# Reading a nanobody interface, mutation by mutation

The surface this nanobody covers combines a run of helix and loop rich in charged side chains, a turn carrying a glutamate and an isoleucine, and a strand that presents a tyrosine and a histidine before leading into another helix. It belongs to a DUF4258 domain-containing protein from a Candidatus Woesearchaeota archaeon.

Target sequence: MKFSNIIIEDKIKEKILTKHRVEAEEIKRVLLSNPLVLRAKYERYMAIGKDEIYLTIIFESKKDITSIITAYHSSEAQIKLYKKKKF

Starting nanobody: QVQLVESGGGSVQAGGSLRLSCAASGRTSSLYFAAWFRQAPGKERENVAVIRLRGGKAYYAESVKGRFTISRDNAKNTVYLQMNSLKPEDTAVYYCAAIGGGTRDFDDPNKYAYWGQGTQVTVSS

In silico complex, binder last:
Amino acid sequence: MKFSNIIIEDKIKEKILTKHRVEAEEIKRVLLSNPLVLRAKYERYMAIGKDEIYLTIIFESKKDITSIITAYHSSEAQIKLYKKKKF
Amino acid sequence: QVQLVESGGGSVQAGGSLRLSCAASGRTSSLYFAAWFRQAPGKERENVAVIRLRGGKAYYAESVKGRFTISRDNAKNTVYLQMNSLKPEDTAVYYCAAIGGGTRDFDDPNKYAYWGQGTQVTVSS
């Protein structure tokens, strides 16, 4: 999946930074790093990827727009899943 | 597994400084985050600072921002807490904690897999 139109609303960006200790630039870098993408319910997706550290990003994808819902540092289980599927 | 051992606690006058150390041993390459928590008598354990063990990015509780600095020396598998401008309100048992992955809530003690025994810091007025 390609991520060319990434939108993070300011309210969401602030919450992700303060609550989850994740910066918007890190989200963008991880999405561009060829992450493991899993489909959740409805139009929501989960990306697990690594730039400097592992992040898990929940997003919606509609009409070539990627809208970030939340992001957080990947759990050990999610890191293990990434390594198993990507390698 | 991982063992964590704190050192450097003690008594100091208000305005003074202390440096805490947390030495890690065992499977330390599996760790991604370390943190300092503290617990004053009669209070719940609270997060003081968190550090990414890769890259060294740090986050602080508002009550210590500008006074405390968390850092790491990956070659020594050691995390530090430099505490400056200490106040009587900083009196607590300080704990080192670590996890092998991330979490959605770094302030929740229950998210950390490994803990040290604690070191007492006492700040007198």
């Amino acid at each position: 999946m390609k991520f060319s139109n990434i939108i993070i609303e300011d309210k969401i960006k602030e919450k992700i930074l303060t609550k989850h200790r994740v910066e918007a630039e890190e989200i963008k870098r991880v999405l561009l790093s060829n992450p493991l993408v899993l489909r959740a319910k409805y139009e929501r997706y989960m990306a697990i990827g690594k730039d400097e550290i592992y992040l898990t990003i929940i997003f919606e994808s509609k009409k070539d727009i990627t809208s970030i819902i939340t992001a957080y540092h990947s759990s050990e289980a999610q890191i293990k899943l990434y390594k198993k599927k990507k390698f | 597994q991982v063992q964590l051992v704190e050192s450097g606690g003690g008594s100091v006058q208000a305005g003074g400084s202390l440096r805490l150390s947390c030495a890690a041993s065992g499977r330390t390459s599996s760790l991604y985050f370390a943190a300092w928590f503290r617990q004053a008598p009669g209070k719940e354990r609270e997060n003081v600072a968190v550090i990414r063990l890769r890259g060294g990015k740090a986050y602080y509780a508002e009550s210590v921002k500008g006074r405390f600095t968390i850092s790491r020396d990956n070659a020594k598998n050691t995390v530090y807490l430099q505490m400056n401008s200490l106040k009587p309100e900083d009196t607590a048992v300080y704990y080192c904690a670590a996890i092998g992955g991330g979490t959605r809530d770094f302030d929740d003690p229950n998210k950390y897999a490994y803990w040290g025994q604690g070191t007492q810091v006492t700040v007198s007025s």

None of these binders has been made or tested, so every structure and binding effect is a prediction.

At the start, the nanobody's CDR2 loop faces target E23, E26 and E52, while CDR3 lies against target H20, R21 and Y72 to S74. Target residues are always labelled as such; all others are the binder's. Each variant is built on the running best, initially the starting nanobody.

## 1. F33→Y, G101→N and T103→R

F33 in CDR1 rests on target H73. In CDR3, T103 grazes the same histidine and G101 skims target S74, S75, E76 and I79. One would expect this variant to bind far more weakly than the running best.

No reliable pose emerges. All three side chains grow, so crowding is plausible, but no single mutation can be blamed.

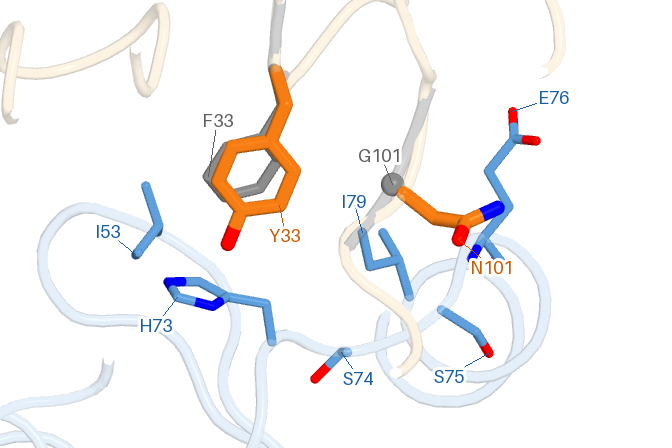
F33→Y and G101→N laid onto the earlier pose near target H73, S74 and E76, with old side chains gray, new ones orange and target residues blue. The close-ups each come from a single predicted structure, whose polar contacts are dashed; the text goes by what most predictions agree on, which may be fewer bonds.

## 2. G101→P

G101, in light contact with target S74 to E76 and I79, now changes alone. With proline in place, the modelled binder appears to underperform the running best.

P101 packs against target E76 and I79, and contacts form elsewhere, although Y32 leaves target Y54. Proline restricts the backbone, which may cost more here than the added packing repays.

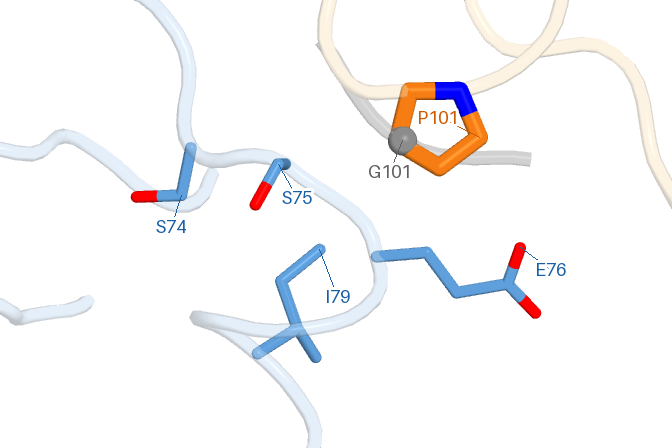
G101→P beside target S74, S75, E76 and I79.

## 3. F33→T, R52→V and G102→S

F33 lies on target H73, and G102 shares a backbone hydrogen bond with target S74. R52 in CDR2 forms salt bridges with target E26 and E52, among other contacts. The predicted effect on affinity is severely detrimental.

The variant cannot be placed with confidence. Valine cannot replace arginine's salt bridges, a likely cost, though the other mutations may contribute.

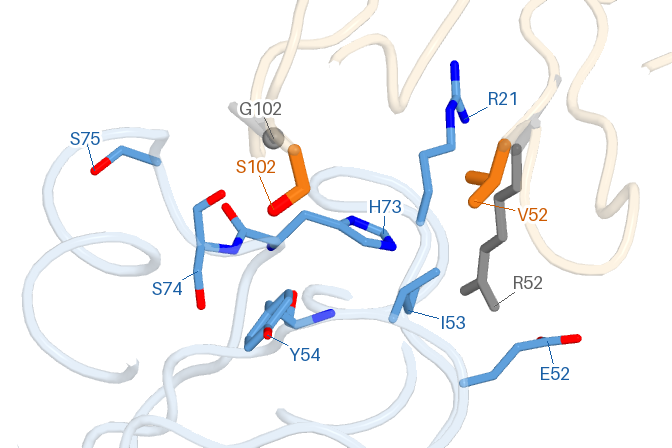
G102→S and R52→V laid onto the earlier pose, with target R21, E52, H73 and S74.

## 4. Y59→Q, G101→N and F106→Q

Y59 in CDR2 and F106 in CDR3 both press on target R21, with F106 also reaching target H73. G101 only brushes the surface. Against the running best, this variant likely loses heavily on predicted binding.

There is no dependable pose to inspect. Aromatic rings make good partners for arginine, and flexible, polar glutamines may be poor substitutes.

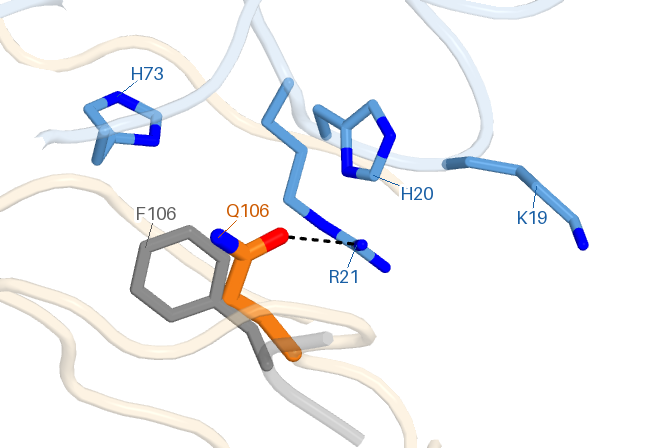
F106→Q with target K19, H20, R21 and H73.

## 5. G55→W, R104→T and F106→N

G55 in CDR2 sits near target E52. R104 in CDR3 lies against target Y72, and F106 against target R21 and H73. One would expect much weaker binding than with the running best.

The binding geometry is left uncertain. Shorter side chains at 104 and 106 may give up packing, and the tryptophan may be hard to accommodate.

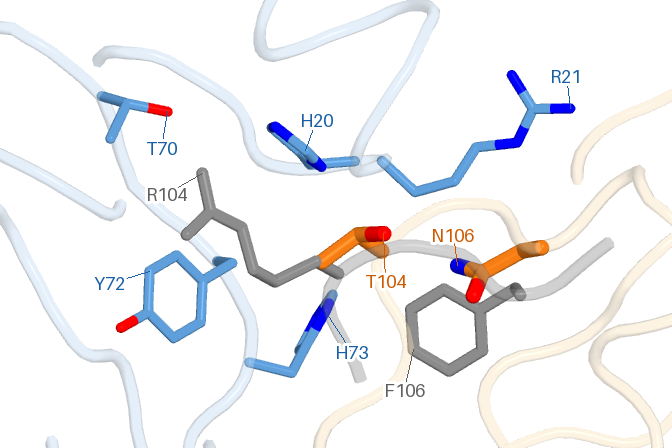
R104→T and F106→N with target H20, R21, Y72 and H73.

## 6. G101→P, T103→V and D107→N

Within CDR3, G101 and T103 touch the target lightly, while D107 forms a salt bridge with target R21. With these mutations in place, the binder is predicted to outbind the running best, and it takes over that role.

N107 trades the salt bridge for a hydrogen bond to the backbone of target T18. D105 now meets target K19, and F106 bonds to that lysine backbone to backbone. P101 and V103 remain peripheral, and Y32 loses its packing on target Y54 and I79. Since proline alone is unfavorable, the gain probably involves one or both of its companions. Neutral N107 may let the loop settle against the target helix.

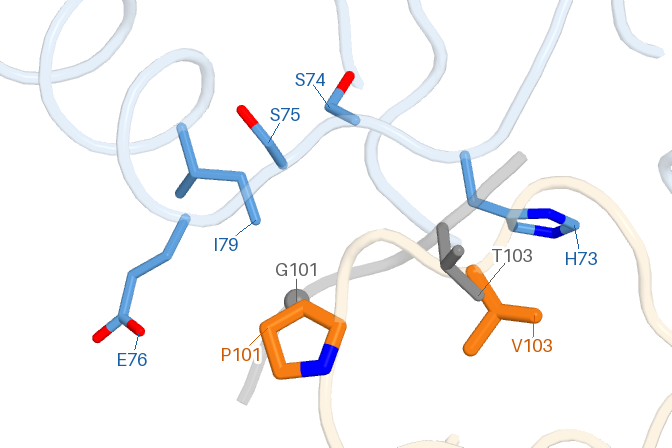
G101→P and T103→V with target H73, S74, E76 and I79.

## 7. Y32→G

Y32 in CDR1 now only grazes target I53 and I79. The computed effect of glycine on affinity is strongly detrimental.

No convincing pose remains, and such faint contacts do not explain the loss. The ring may support the binder's own loops, which glycine would loosen.

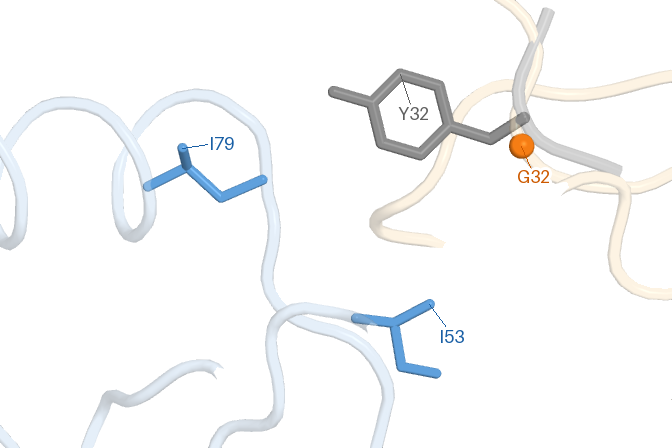
Y32→G near target I53 and I79.

## 8. Y32→F, R54→V and G55→L

Y32 skims target I53 and I79, while R54 and G55 in CDR2 skim target E52. Against the running best, this variant likely ties on predicted binding, and it is not kept.

F32 retains the light contacts, V54 has no steady partner, and L55 leans on target E52. Unless the effects cancel, the ring at 32 seems to matter more than its hydroxyl.

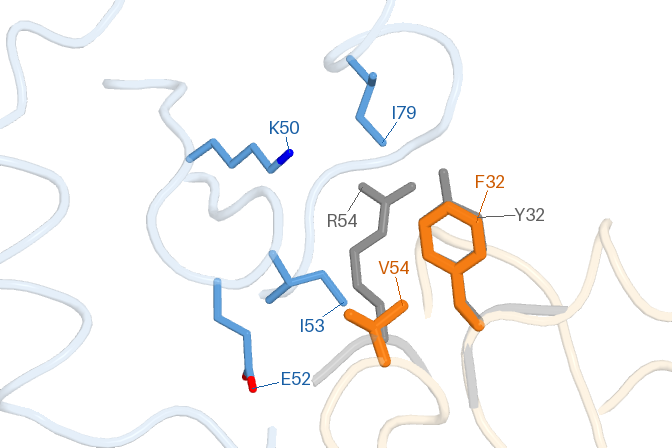
Y32→F and R54→V with target K50, E52, I53 and I79.

## 9. K111→E

K111 in CDR3 has no lasting contact with the target. One would expect the glutamate variant to bind more tightly than the running best, and it is carried forward.

E111 has no steady target partner either, so contacts offer no explanation. Reversing the charge might stabilize CDR3 or ease its approach to the basic patch at target K19 and R21.

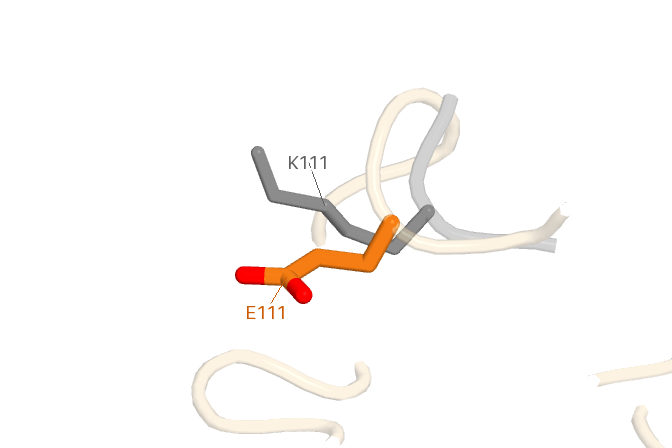
K111→E, with no target residue close enough to draw.

## 10. R54→S

R54 makes only glancing contact with target E52. With serine in place, the modelled binder appears to match the running best, so arginine stays.

S54 touches the same glutamate just as lightly. Together with the valine in variant 8, this suggests that position 54 needs neither length nor charge.

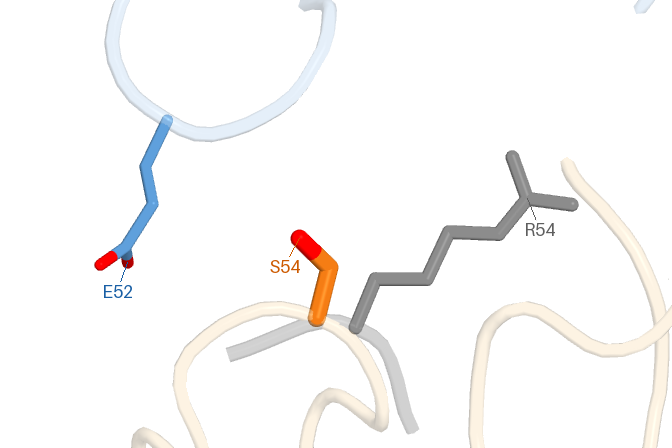
R54→S beside target E52.

## 11. Y59→M, G102→R and F106→Y

Y59 covers target L17, R21 and E23, G102 bonds to the backbone of target S74, and F106 nestles among target H20, R21 and H73. The expected effect on affinity is very detrimental.

The complex has no trustworthy pose. Arginine may not fit where glycine approaches so closely, and even an added hydroxyl could crowd position 106, but these effects cannot be separated from losing the ring at 59.

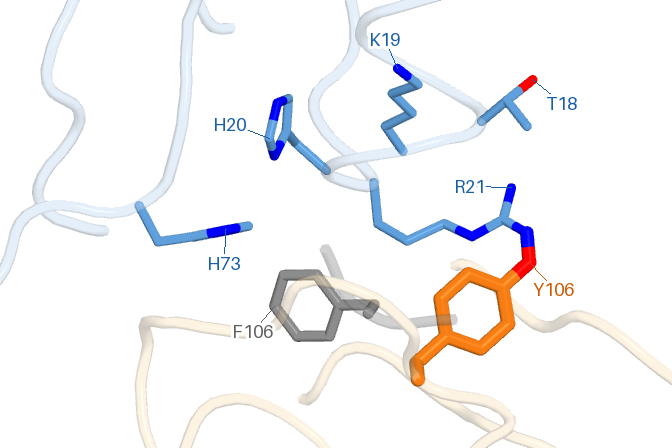
F106→Y among target K19, H20, R21 and H73.

## 12. F33→Y, G102→F and F106→G

F33 contacts target I53 and H73, F106 also meets that histidine, and G102 pairs with target S74. Against the running best, the variant likely loses by a wide margin on computed binding.

Its placement is unresolved. Glycine removes the ring at 106, and added bulk at 33 or 102 may compound the loss.

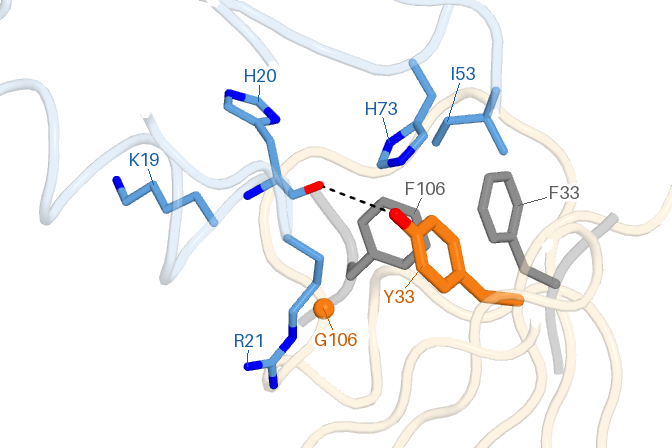
F106→G and F33→Y with target H20, R21, I53 and H73.

## 13. F33→Y, Y59→E and R104→V

F33 sits on target I53 and H73, Y59 spans target L17, R21 and E23, and R104 both packs against and hydrogen-bonds to target Y72. One would expect this variant to bind far less tightly than the running best.

No clear pose is found. E59 would bring negative charge near target E23, and valine cannot make a side-chain hydrogen bond. Either could hurt, as could the hydroxyl at 33.

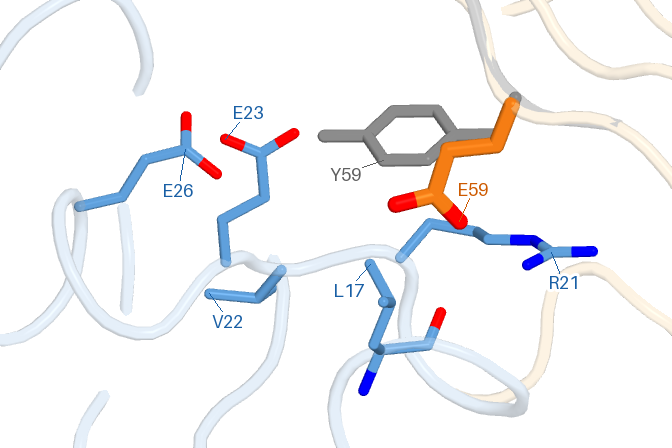
Y59→E laid onto the earlier pose, near target L17, R21, E23 and E26.

## 14. F33→W, Y59→G and R104→K

The same positions change: F33 on target I53 and H73, Y59 across target L17, R21 and E23, and R104 on target Y72. With these mutations in place, the modelled binder appears to fall far short of the running best.

W33 keeps target H73 but loses target I53, and G59 scarcely reaches target R21. K104 retains its packing and its backbone bond to target H20, but not the hydrogen bond to target Y72. K57 replaces R52 as the partner of target E26. Losing the broad tyrosine surface is a plausible cause, though not an isolated one.

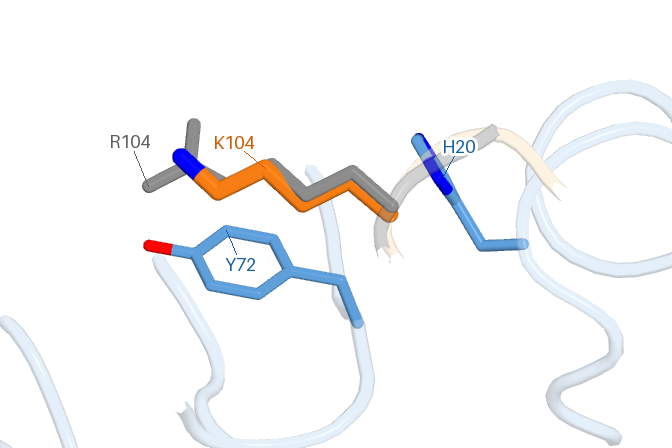
R104→K with target H20 and Y72.

## 15. G55→R, N107→D and E111→S

G55 brushes target E52, N107 bonds to the backbone of target T18, and E111 has no steady target contact. The predicted effect on affinity is detrimental.

R55 packs against target E52, S111 stays off the target, and D107 regains its salt bridge with target R21. Two residues from earlier gains are removed together, which probably outweighs the new contacts.

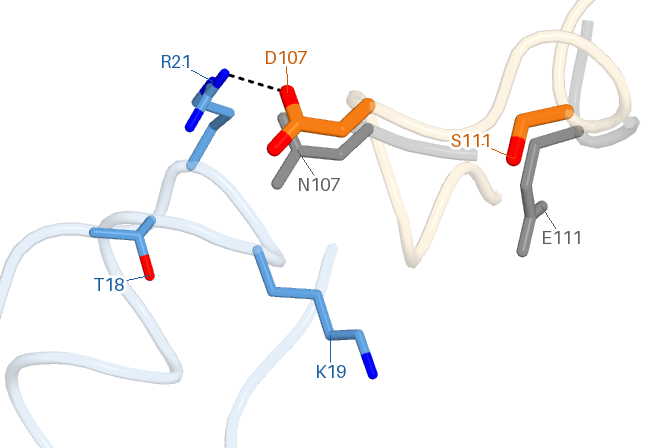
N107→D and E111→S with target T18, K19 and R21.

## 16. G55→R, I99→T and N110→K

G55 lies at the edge of target E52, while I99 and N110 in CDR3 make no persistent target contact. Against the running best, this variant likely wins on predicted binding, and all three mutations are kept.

R55 rests on target E52 without a salt bridge. Y59 shifts its hydrogen bond from the backbone of target R21 to target E23, and R54 comes near the like charge of target K50. Arginine at 55 may suit its acidic neighbor, but it also appears in the unfavorable variant 15. T99 and K110, still off the target, may help by shaping CDR3.

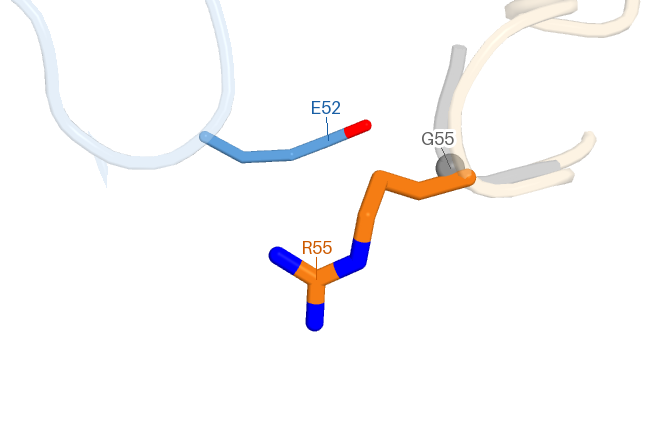
G55→R beside target E52.

## 17. R52→Y

R52 bridges target E26 and E52, packs against target I53, and hydrogen-bonds to target H73 and the backbone of target R21. With tyrosine in place, the binder is predicted to greatly underperform the running best.

Y52 preserves only the packing on target I53. This single mutation suggests that arginine's charge and multiple hydrogen-bond donors tie the site together in a way a ring cannot.

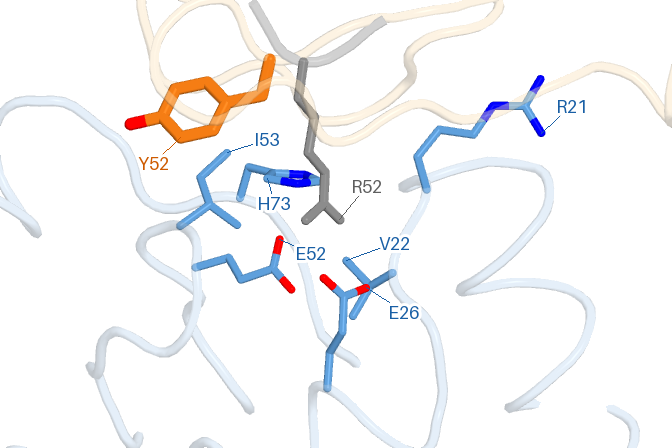
R52→Y among target R21, E26, E52, I53 and H73.

## 18. R52→S, K57→R and N107→D

R52 holds that polar network, K57 in CDR2 pairs with target E23, and N107 bonds to target T18. One would expect a large drop in binding relative to the running best.

S52 merely grazes target I53. R57 bridges target E23 and E26, and D107 pairs with target R21. These salt bridges apparently cannot make up for what is lost at 52 and 107.

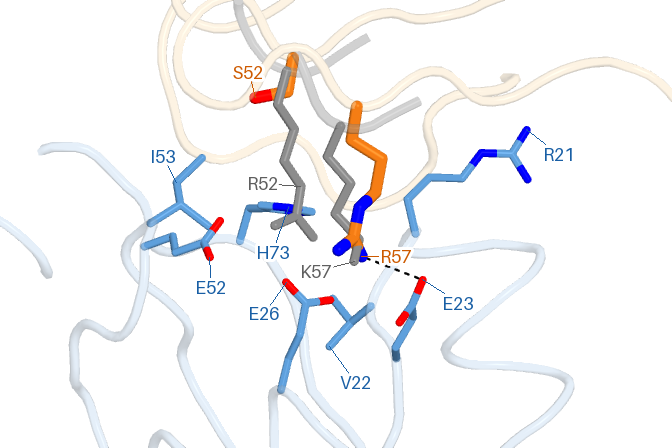
K57→R and R52→S with target E23, E26, E52 and I53.

## 19. A34→V, K110→N and E111→K

Neither A34 in CDR1 nor K110 and E111 in CDR3 steadily touch the target. The computed effect on affinity is sharply detrimental.

Their replacements also stay off the target, while Y59 loses target E23 and bonds again to the backbone of target R21. Contacts explain little here. K111 undoes the gain of variant 9, and the other mutations may disturb the binder's internal packing or loop shape.

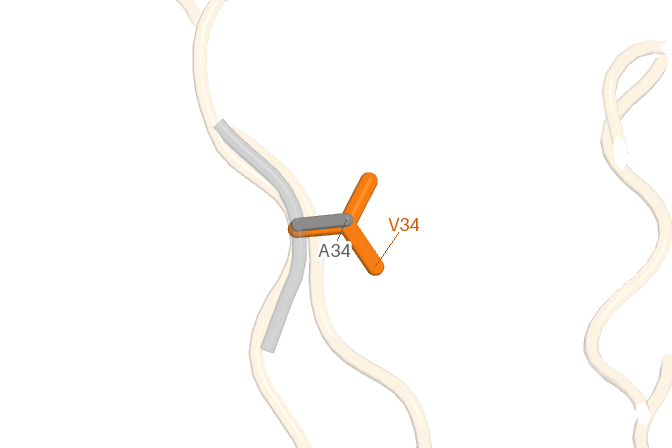
A34→V, with no target residue near enough to show.

## What this target wants from a binder

The overall best is variant 16, predicted to bind far better than the start. It carries G55→R, I99→T, G101→P, T103→V, D107→N, N110→K and K111→E.

Final sequence: QVQLVESGGGSVQAGGSLRLSCAASGRTSSLYFAAWFRQAPGKERENVAVIRLRRGKAYYAESVKGRFTISRDNAKNTVYLQMNSLKPEDTAVYYCAATGPGVRDFNDPKEYAYWGQGTQVTVSS

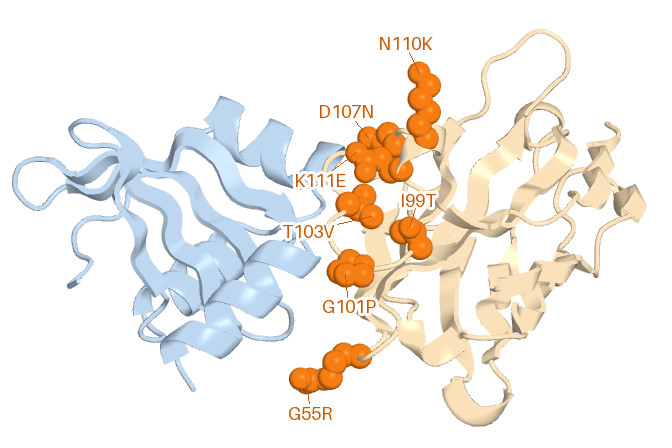
The final complex, with the target pale blue, the binder pale orange and side chains that differ from the start as orange spheres.

The predictions favor arginine at 52, joining target E26 and E52 to target R21 and H73, with K57 nearby on target E23. Around it they favor aromatic packing: F33 on target I53 and H73, Y59 across target L17, R21 and E23, and F106 among target H20, R21 and H73. Small G102 pairs with the backbone of target S74, and long R104 reaches target Y72. Of these positions, only 52 is changed alone, so the case for the others is less direct.

Beyond that core, the predictions favor a ring at 32, glutamate over lysine at 111, and probably neutral asparagine over aspartate at 107. Position 54 tolerates smaller residues, and 55 can accept leucine or arginine. T99, P101, V103 and K110 are supported only in combination.

The predictions argue against replacing R52, stripping the aromatic rings, or combining substitutions within the core. An extra salt bridge or packing contact is not enough to expect tighter binding, and a residue that hardly touches the target is not necessarily free to change.